The target is bacteriohemerythrin, a bacterial protein of the helical, oxygen-binding hemerythrin family. The site is almost entirely helical, with leucines and isoleucines flanked by charged side chains. The binder is a nanobody, numbered sequentially along its chain. Every structure and outcome here is a computational prediction, and none comes from an assay.

Target sequence: MTYNEKIISMNNDLLDHQHKELFEISKKLSLMNQRHVGTKELKIVLRELLIMINRHFSDEEAFMREIEYPYINHHTRIHRKIILEIEEIIISEAKFVNIMTEKLNLVVQDFIFKHTAKEDSKIVKYYEEKFKK

Starting nanobody: QVQLQESGGGLVQAGGSLRLSCAASGSIDDSLRVGWYRQAPGKQRELLASINLVDRANYADSVKDRFTISRDNAKNTVYLQINSLKPEDTAVYYCNSEVFVGLFNLQPYWGQGTQVTVSS

Predicted starting complex, target first:
């Protein structure tokens, strides 16, 4: 299943680019099990994931504030839960790299495909109805 | 090694405020997150607020509008501002840091706790 076949555009170049970057990080996590990469490389990818996912959620929340999206509190709560889940996976699986990377990949892909389809699409619909005539 | 010291607890009347401090004796620059927990007698320790490596704060729903976490990297200190205190907020408050140590090891560091007591 490819990124282009399943992902909904936010009609926002920054947010769409960030979804693509998160998908690329997901691919890096998947490949690390196959390559048996060193621990330094894993730490770099984990830091990249944490920085990108937090930046993306902050930028998306700023967009929701800018357009006065009425359900921003609910959406932000979902973002908080995703961040905490990622952190808990890293903490709980710190000694088992293959389990950690597999669980992280599932969470990131669920975000990219399921969350965008279900939750981010509502932001897009609201924006188009309010600002694009 | 990191040592954490909480301070700022005490006795306060309902509706009052306190500012809790978590001072670290070693670098927490490589912390995945720093969190504030509380534990009332006979209850499980619960996570109230955390601040992660990119300064994003997260809060438990029960305290979201009353508590604020912040970090001062120059002082190597994390704060928890706790407002509109209620008797049910009475607990020992703990600071925790999850620090990257070596290869994929996260080491939890905990302070000794600071007592917050809210009188009605």
């Amino acid at each position: 299943m490819t990124y282009n076949e399943k992902i909904i555009s936010m009609n926002n170049d920054l947010l769409d680019h960030q979804h693509k970057e998160l998908f690329e990080i997901s691919k890096k996590l998947s490949l690390m099990n196959q390559r048996h990469v060193g621990t330094k490389e894993l730490k770099i990818v984990l830091r990249e994931l944490l920085i990108m996912i937090n930046r993306h959620f902050s930028d998306e929340e700023a967009f929701m504030r800018e357009i006065e999206y009425p359900y921003i509190n609910h959406h932000t709560r979902i973002h908080r839960k995703i961040i905490l889940e990622i952190e808990e996976i890293i903490i709980s699986e710190a000694k088992f790299v293959n389990i950690m990377t597999e669980k992280l990949n599932l969470v990131v892909q669920d975000f990219i495909f399921k969350h965008t389809a279900k939750e981010d699409s509502k932001i897009v619909k609201y924006y188009e109805e309010k600002f694009k005539k | 090694q990191v040592q954490l010291q909480e301070s700022g607890g005490g006795l306060v009347q309902a509706g009052g405020s306190l500012r809790l401090s978590c001072a670290a004796s070693g670098s927490i620059d490589d912390s995945l997150r720093v969190g504030w927990y509380r534990q009332a007698p006979g209850k499980q320790r619960e996570l109230l607020a955390s601040i992660n490596l990119v300064d994003r704060a997260n809060y438990a729903d029960s305290v979201k509008d009353r508590f604020t976490i912040s970090r001062d990297n120059a002082k190597n200190t994390v704060y928890l501002q706790i407002n509109s205190l209620k008797p049910e907020d009475t607990a020992v408050y703990y600071c925790n840091s999850e620090v990257f140590v070596g290869l994929f090891n996260l080491q939890p560091y905990w302070g000794q706790g600071t007592q917050v007591t809210v009188s009605s």

At the outset, the binder's Leu32 and Leu106 rest against the target's Ile90 and Ile91, while its CDR2 lies across target Leu50, Ile51, Asn54, Arg80 and Leu84. Among the salt bridges, binder Asp30 pairs with target Lys43 and Arg47, and binder Arg33 with target Glu87 and Glu88. Each step makes replacements in the current lead, initially this design.

## Step 1: positions 50 and 58

The p.Ser50Met + p.Asn58Trp variant is predicted to bind far more weakly than the current lead. In CDR2, Ser50 has no steady contact, whereas Asn58 lies against target Arg80 and Leu84. Both replacements add bulk and may crowd the interface, but the variant has no reliable pose in which to check.

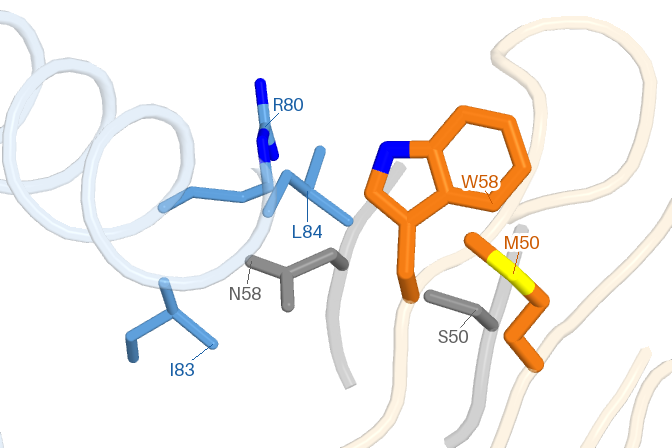
Close-up of p.Asn58Trp and p.Ser50Met with target Arg80, Ile83 and Leu84, showing old side chains in gray, new ones in orange and target residues in blue. Each close-up shows one of several predicted models, with close polar atoms joined by dashes; the text counts only contacts that most of the models share.

## Step 2: positions 32 and 106

Against the current lead, p.Leu32Lys + p.Leu106Phe loses heavily on predicted affinity. These leucines, from CDR1 and CDR3, both cover target Ile90 and Ile91. No dependable pose emerges; a charge on that greasy patch could be costly, as could a rigid ring.

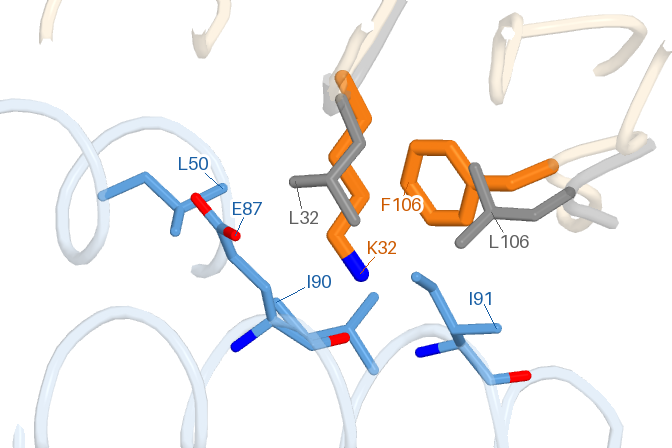
The p.Leu32Lys + p.Leu106Phe variant laid onto the earlier pose, with target Leu50, Glu87, Ile90 and Ile91.

## Step 3: positions 33 and 59

For the binder, p.Arg33Ser + p.Tyr59Asn means much worse predicted binding. Arg33 in CDR1 pairs with target Glu87 and Glu88, and Tyr59 in CDR2 makes a backbone hydrogen bond to target Arg80. The variant's placement is uncertain, but serine has neither the reach nor the charge for those salt bridges.

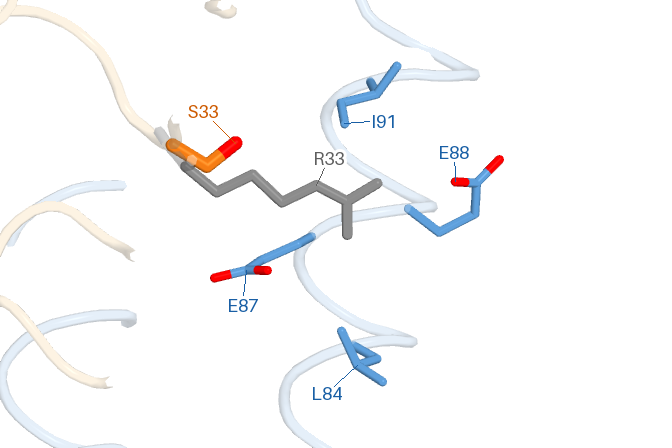
Close-up of p.Arg33Ser with target Leu84, Glu87, Glu88 and Ile91.

## Step 4: positions 33, 59 and 100

The expected consequence of p.Arg33Thr + p.Tyr59Val + p.Phe100Tyr is greatly weakened binding. Again the charge facing the target's glutamates goes, along with the ring at 59, while CDR3's Phe100, which leans on target Lys43, acquires a hydroxyl. With no trustworthy pose, losing Arg33 is a plausible cause, though not an isolated one.

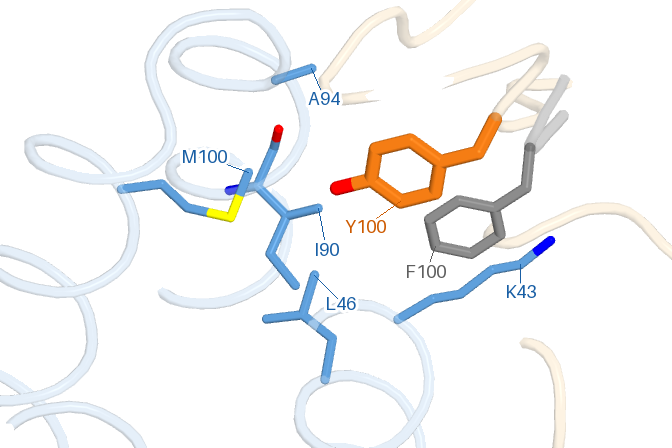
Close-up of p.Phe100Tyr, the variant laid onto the earlier pose, with target Lys43, Leu46, Ile90, Ala94 and Met100.

## Step 5: positions 53 and 106

The p.Leu53Val + p.Leu106Ile variant is expected to bind more weakly than the current lead. Leu53 in CDR2 touches target Leu50, and Leu106 touches target Ile90 and Ile91. Both replacements stay hydrophobic but branch nearer the backbone, which may spoil the fit; the new pose is too uncertain to tell.

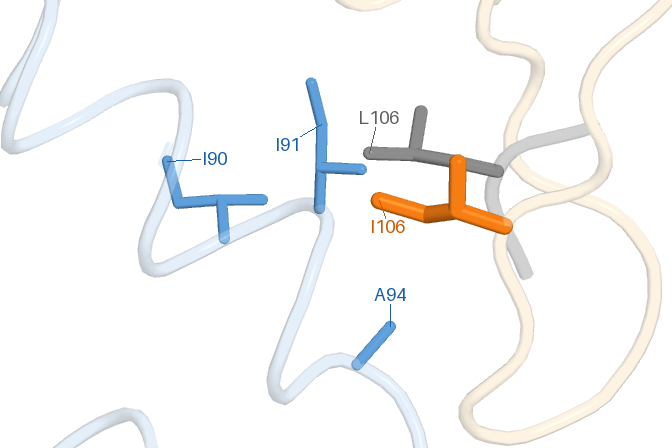
Close-up of p.Leu106Ile with target Ile90, Ile91 and Ala94.

## Step 6: positions 54, 59 and 101

Against the current lead, p.Val54Tyr + p.Tyr59Asp + p.Val101Ser wins on predicted affinity. In CDR2, Tyr54 keeps valine's contacts with target Ile51 and Asn54 and extends to Leu50. Asp59 shifts the backbone hydrogen bond from target Arg80 to Arg77 and adds a salt bridge there. Position 101, in CDR3, has no steady contact either way.

Elsewhere, binder Arg33 gains target Ile91, and binder Arg56 trades packing on target Asn54 for Ile83. Binder Leu53 leaves target Leu50, and binder Asp61 loses its bridge to target Arg80. The broader ring and the new charge pair may both help. All three replacements are carried forward.

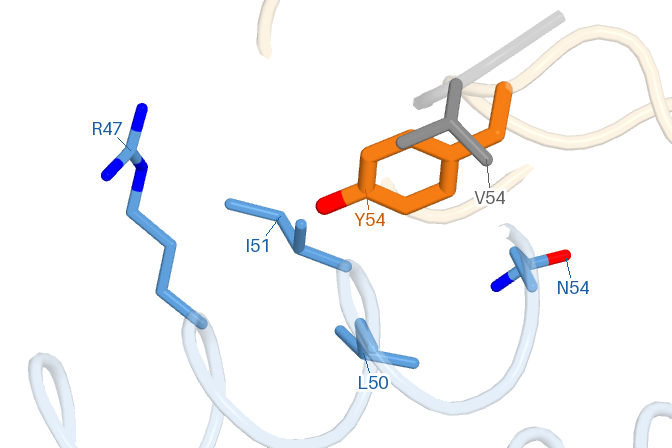
Close-up of p.Val54Tyr with target Arg47, Leu50, Ile51 and Asn54.

## Step 7: positions 58 and 103

With p.Asn58Asp + p.Leu103Val, the binder is predicted to hold the target far less well. Asn58 now only grazes target Arg80 and Leu84, and CDR3's Leu103 rests on target Thr39. An acid near arginine looks attractive, yet no convincing pose results, and the old contacts do not explain so large a loss.

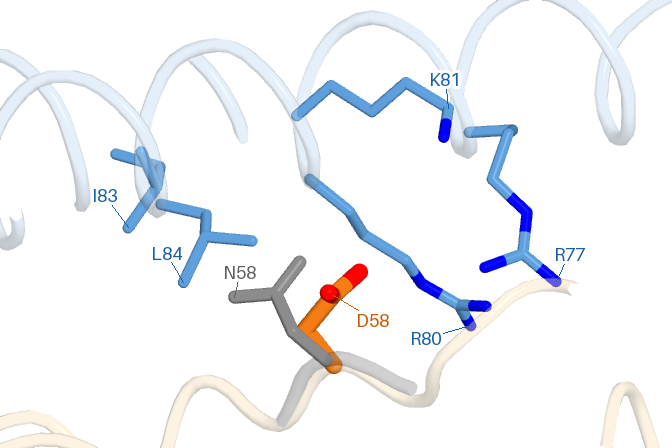
Close-up of p.Asn58Asp with target Arg77, Arg80, Lys81, Ile83 and Leu84.

## Step 8: positions 32, 103 and 104

The computed consequence of p.Leu32Tyr + p.Leu103His + p.Phe104Gly is sharply weakened binding. Leu32 nestles among target Leu50, Glu87, Ile90 and Ile91; Leu103 and Phe104 cover target Thr39, with Phe104 also reaching Leu42. The variant cannot be placed reliably. Tyrosine may be too large at 32, while the other replacements strip hydrophobic surface from CDR3.

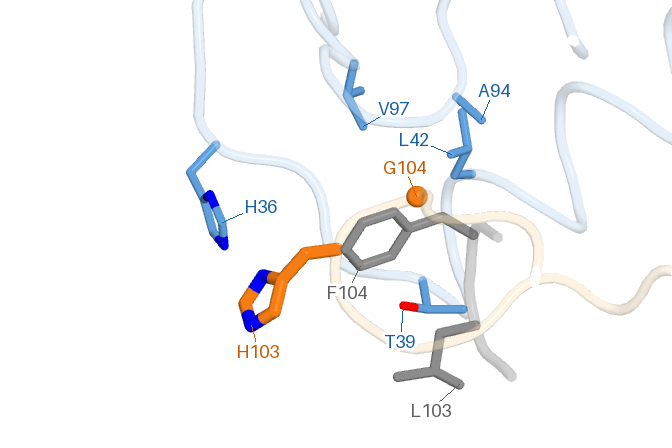
Close-up of p.Phe104Gly and p.Leu103His with target His36, Thr39, Leu42, Ala94 and Val97.

## Step 9: positions 52 and 106

The p.Asn52His + p.Leu106Ile variant is predicted to bind far more weakly than the current lead. Asn52 in CDR2 hydrogen-bonds to target Asn54 and Glu87, a geometry histidine may not reproduce. Isoleucine again alters the shape presented to target Ile90 and Ile91. No secure pose helps separate the effects.

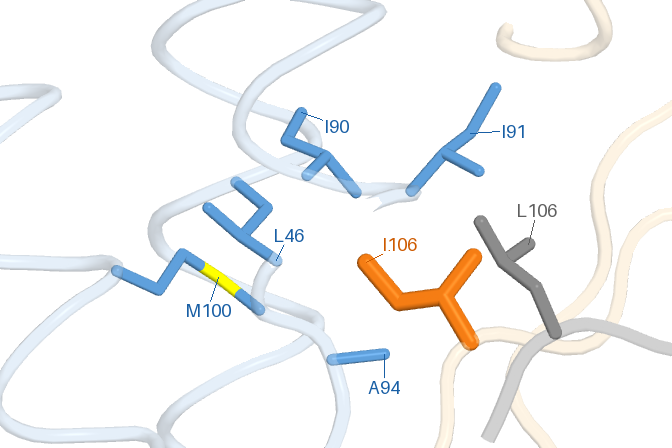
Close-up of p.Leu106Ile with target Leu46, Ile90, Ile91, Ala94 and Met100.

## Step 10: positions 58 and 105

Against the current lead, p.Asn58Gln + p.Asn105Tyr loses by a wide margin on modelled affinity. Both asparagines make only glancing contacts, Asn58 with target Arg80 and Leu84, and CDR3's Asn105 with target Ala94 and Lys95. Larger residues might lack room, but the variant's pose is unresolved and the cause unclear.

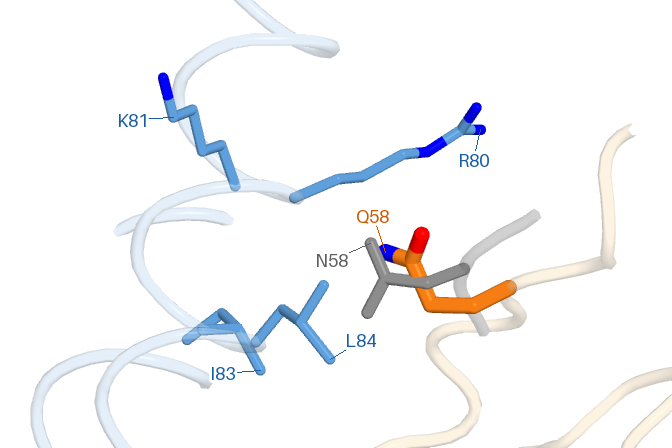
Close-up of p.Asn58Gln with target Arg80, Lys81, Ile83 and Leu84.

## Step 11: positions 56 and 59

For the binder, p.Arg56Gly + p.Asp59Val brings much poorer predicted binding. Arg56 in CDR2 bridges to target Glu61, hydrogen-bonds to Ser58 and lies along Ile83, while binder Asp59 pairs with target Arg77. Neither replacement can form a salt bridge, which may be why no stable placement is found.

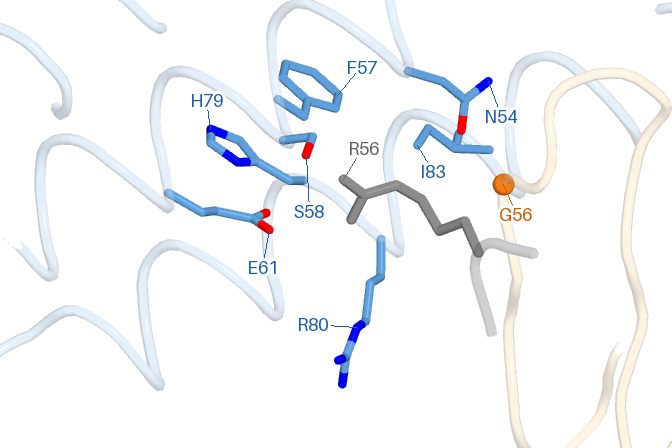
Close-up of p.Arg56Gly with target Asn54, Phe57, Ser58, Glu61, His79, Arg80 and Ile83.

## Step 12: positions 57 and 105

The expected consequence of p.Ala57Thr + p.Asn105Gly is strengthened binding. Thr57 in CDR2 merely brushes target Arg80, as alanine does, and Gly105 gives up the faint contacts with target Ala94 and Lys95. The gains lie elsewhere: binder Asp30 bridges to target Lys43, binder Phe100 settles against that lysine, and binder Asn58 hydrogen-bonds to the backbone of target Arg80. The effect seems indirect, perhaps through loop conformation. Both replacements join the current lead.

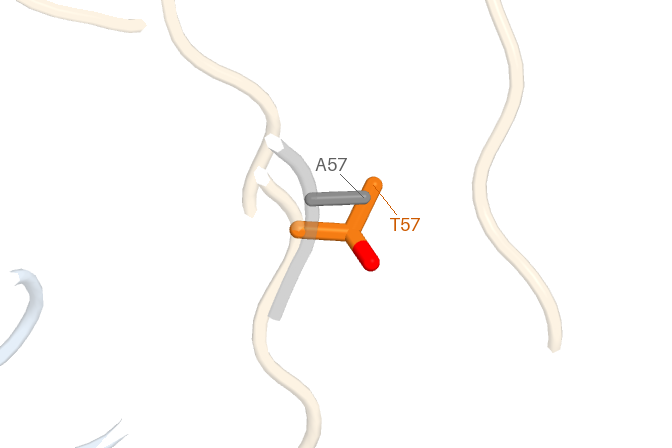
Close-up of p.Ala57Thr, with no target residue near enough to be drawn.

## Step 13: positions 33 and 58

The p.Arg33Glu + p.Asn58Gly variant is expected to bind far more weakly than the current lead. Glutamate puts a negative charge where arginine pairs with target Glu87 and Glu88 and touches Ile91. Glycine removes the side chain engaging target Arg80 and Leu84. Repulsion and lost contact are both likely, though there is no credible pose to inspect.

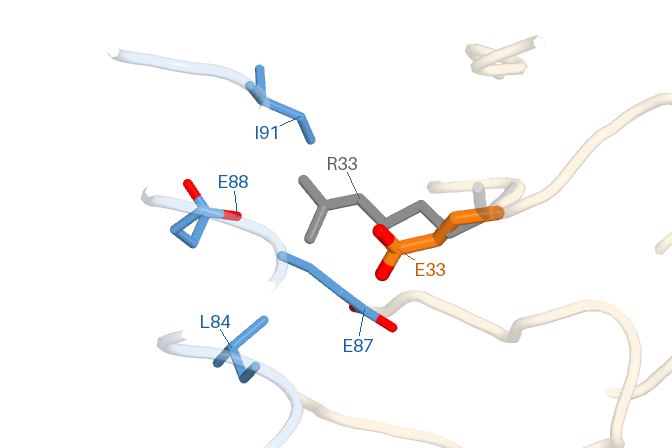
Close-up of p.Arg33Glu, the variant laid onto the earlier pose, with target Leu84, Glu87, Glu88 and Ile91.

## Step 14: positions 58 and 106

Against the current lead, p.Asn58Gln + p.Leu106Met loses badly on predicted affinity. Met106 still covers target Ile90 and Ile91. Gln58, one methylene longer than asparagine, still touches target Arg80 but loses both the hydrogen bond to its backbone and the contact with Leu84. That points toward position 58 without clearing the methionine.

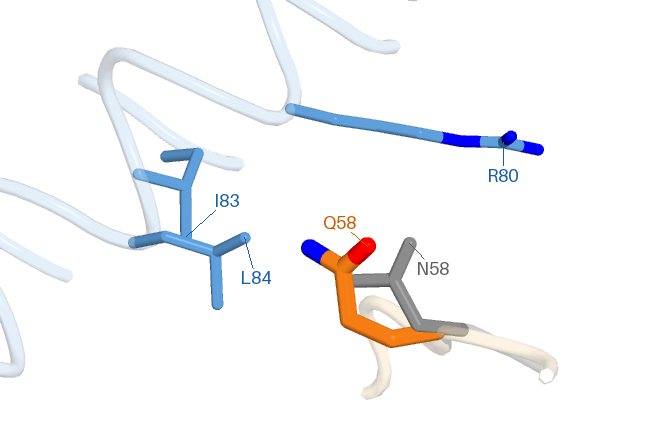
Close-up of p.Asn58Gln, the old binder laid onto the new pose, with target Arg80, Ile83 and Leu84.

## Step 15: positions 32, 54 and 100

With p.Leu32Ile + p.Tyr54Phe + p.Phe100Leu, the binder is modelled to bind much worse. Ile32 keeps target Leu50, Ile90 and Ile91 but loses Glu87. Phe54 retains tyrosine's packing partners. Leu100 stays on target Lys43 and adds a backbone hydrogen bond to it, but no longer reaches Leu50. Looser packing at the centre of the site may account for the loss.

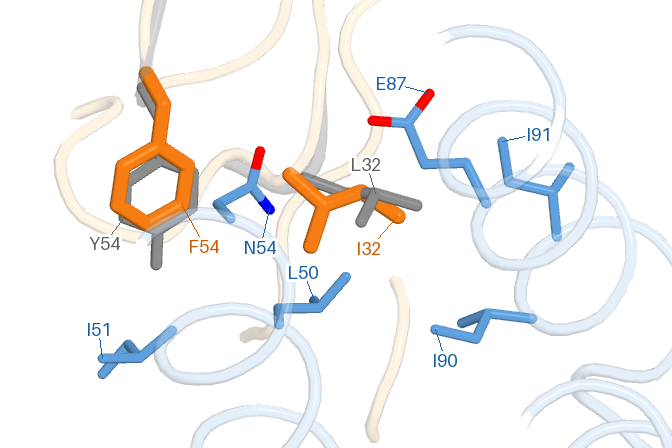
Close-up of p.Leu32Ile and p.Tyr54Phe with target Leu50, Ile51, Asn54, Glu87, Ile90 and Ile91.

## Step 16: positions 30 and 54

The predicted consequence of p.Asp30Tyr + p.Tyr54Trp is severely weakened binding. In CDR1, Tyr30 finds no steady partner, forfeiting aspartate's bridges to target Lys43 and Arg47. Trp54 covers the same target Leu50, Ile51 and Asn54, while binder Leu32 slips off target Ile90. The missing charge is the likelier cause, although tryptophan's bulk may contribute.

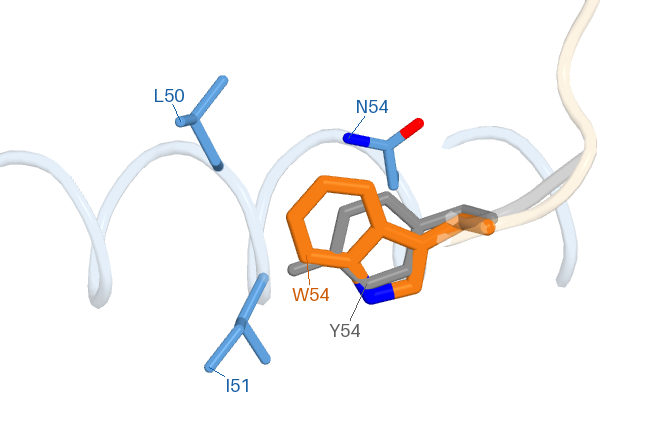
Close-up of p.Tyr54Trp with target Leu50, Ile51 and Asn54.

## Step 17: positions 28 and 102

The p.Ile28Leu + p.Gly102Asp variant is predicted to bind more strongly than the current lead. Position 28 in CDR1 has no steady contact before or after. In CDR3, Asp102 keeps glycine's backbone hydrogen bond to target Thr39 and adds a salt bridge to Lys43. Binder Phe100 also gains target Ile90, and binder Leu106 gains target Ala94. The new charge pair plausibly steadies the loop, and both replacements are kept.

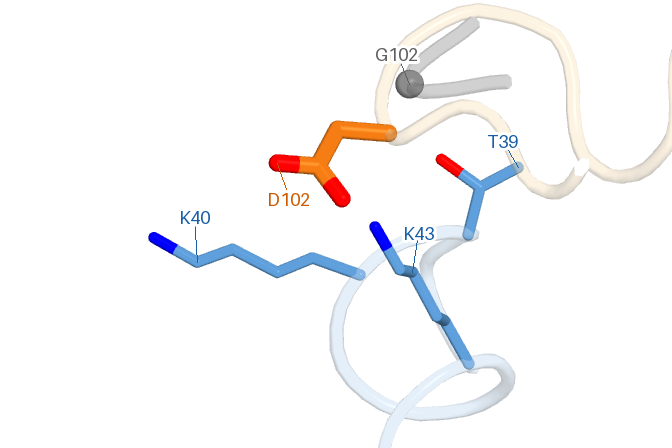
Close-up of p.Gly102Asp with target Thr39, Lys40 and Lys43.

## Step 18: positions 54, 102 and 105

Against the current lead, p.Tyr54His + p.Asp102Gln + p.Gly105Ala loses heavily on computed affinity. His54 keeps target Ile51 and Asn54 but misses Leu50. Neutral Gln102 holds neither target Thr39 nor Lys43, and Ala105 loses glycine's fleeting touch on Thr39.

Binder Asp30 also loses target Lys43, and binder Phe100 and Leu106 leave target Ile90. New contacts of binder Phe100, Leu103 and Phe104, with target Arg47, Ile90 and Thr39 respectively, apparently cannot compensate.

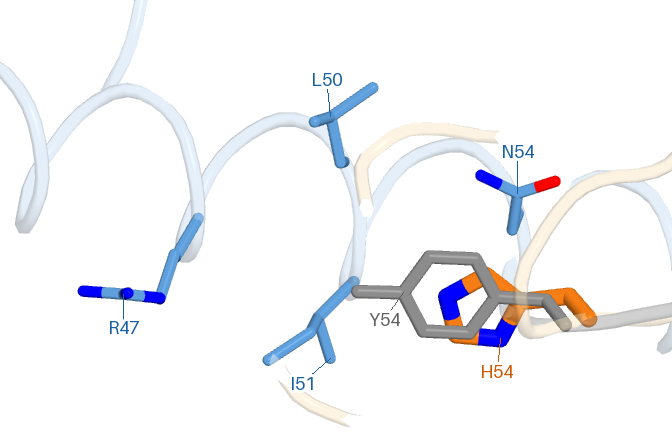
Close-up of p.Tyr54His with target Arg47, Leu50, Ile51 and Asn54.

## The resulting design

The best design overall comes from step 17 and carries p.Ile28Leu + p.Val54Tyr + p.Ala57Thr + p.Tyr59Asp + p.Val101Ser + p.Gly102Asp + p.Asn105Gly. It is predicted to bind far better than the starting nanobody, with a confidently modelled interface.

Final nanobody: QVQLQESGGGLVQAGGSLRLSCAASGSLDDSLRVGWYRQAPGKQRELLASINLYDRTNDADSVKDRFTISRDNAKNTVYLQINSLKPEDTAVYYCNSEVFSDLFGLQPYWGQGTQVTVSS

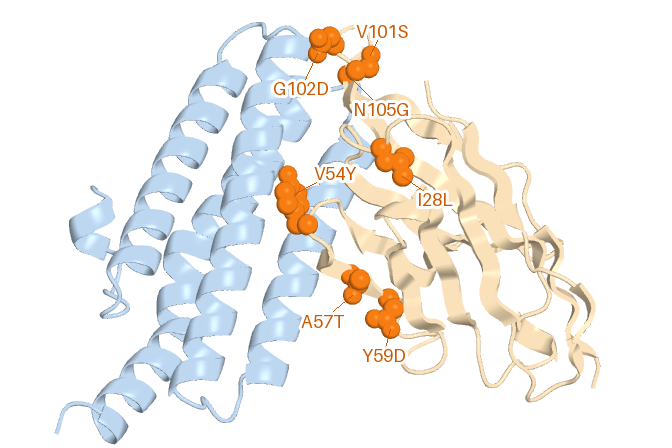
The whole final complex, with the target in pale blue, the binder in pale orange and side chains that differ from the start as orange spheres.

## What this target wants

Since replacements always came in groups, preferences at single positions are inferences. The predictions favor close hydrophobic packing at the centre: binder Leu32 and Leu106 on target Ile90 and Ile91, Phe100 spanning target Lys43, Leu46, Leu50 and Ile90, and Tyr54 over target Leu50, Ile51 and Asn54.

Around this core they favor complementary charge, with binder Asp30 facing target Lys43 and Arg47, Asp102 also facing Lys43, Arg33 facing target Glu87 and Glu88, and Arg56 facing target Glu61. Short amides suit binder positions 52 and 58, which hydrogen-bond to target Asn54 and Glu87 and to the Arg80 backbone, respectively. Binder Asp59's bridge to target Arg77 is absent from the final interface, so its role is less certain, and like charges remain close between binder Arg56 and target Arg80 and between binder Lys64 and target Arg77.

The predictions argue against removing or reversing the paired charges, exchanging Asn58, or reshaping the core side chains, even with replacements as conservative as isoleucine for leucine.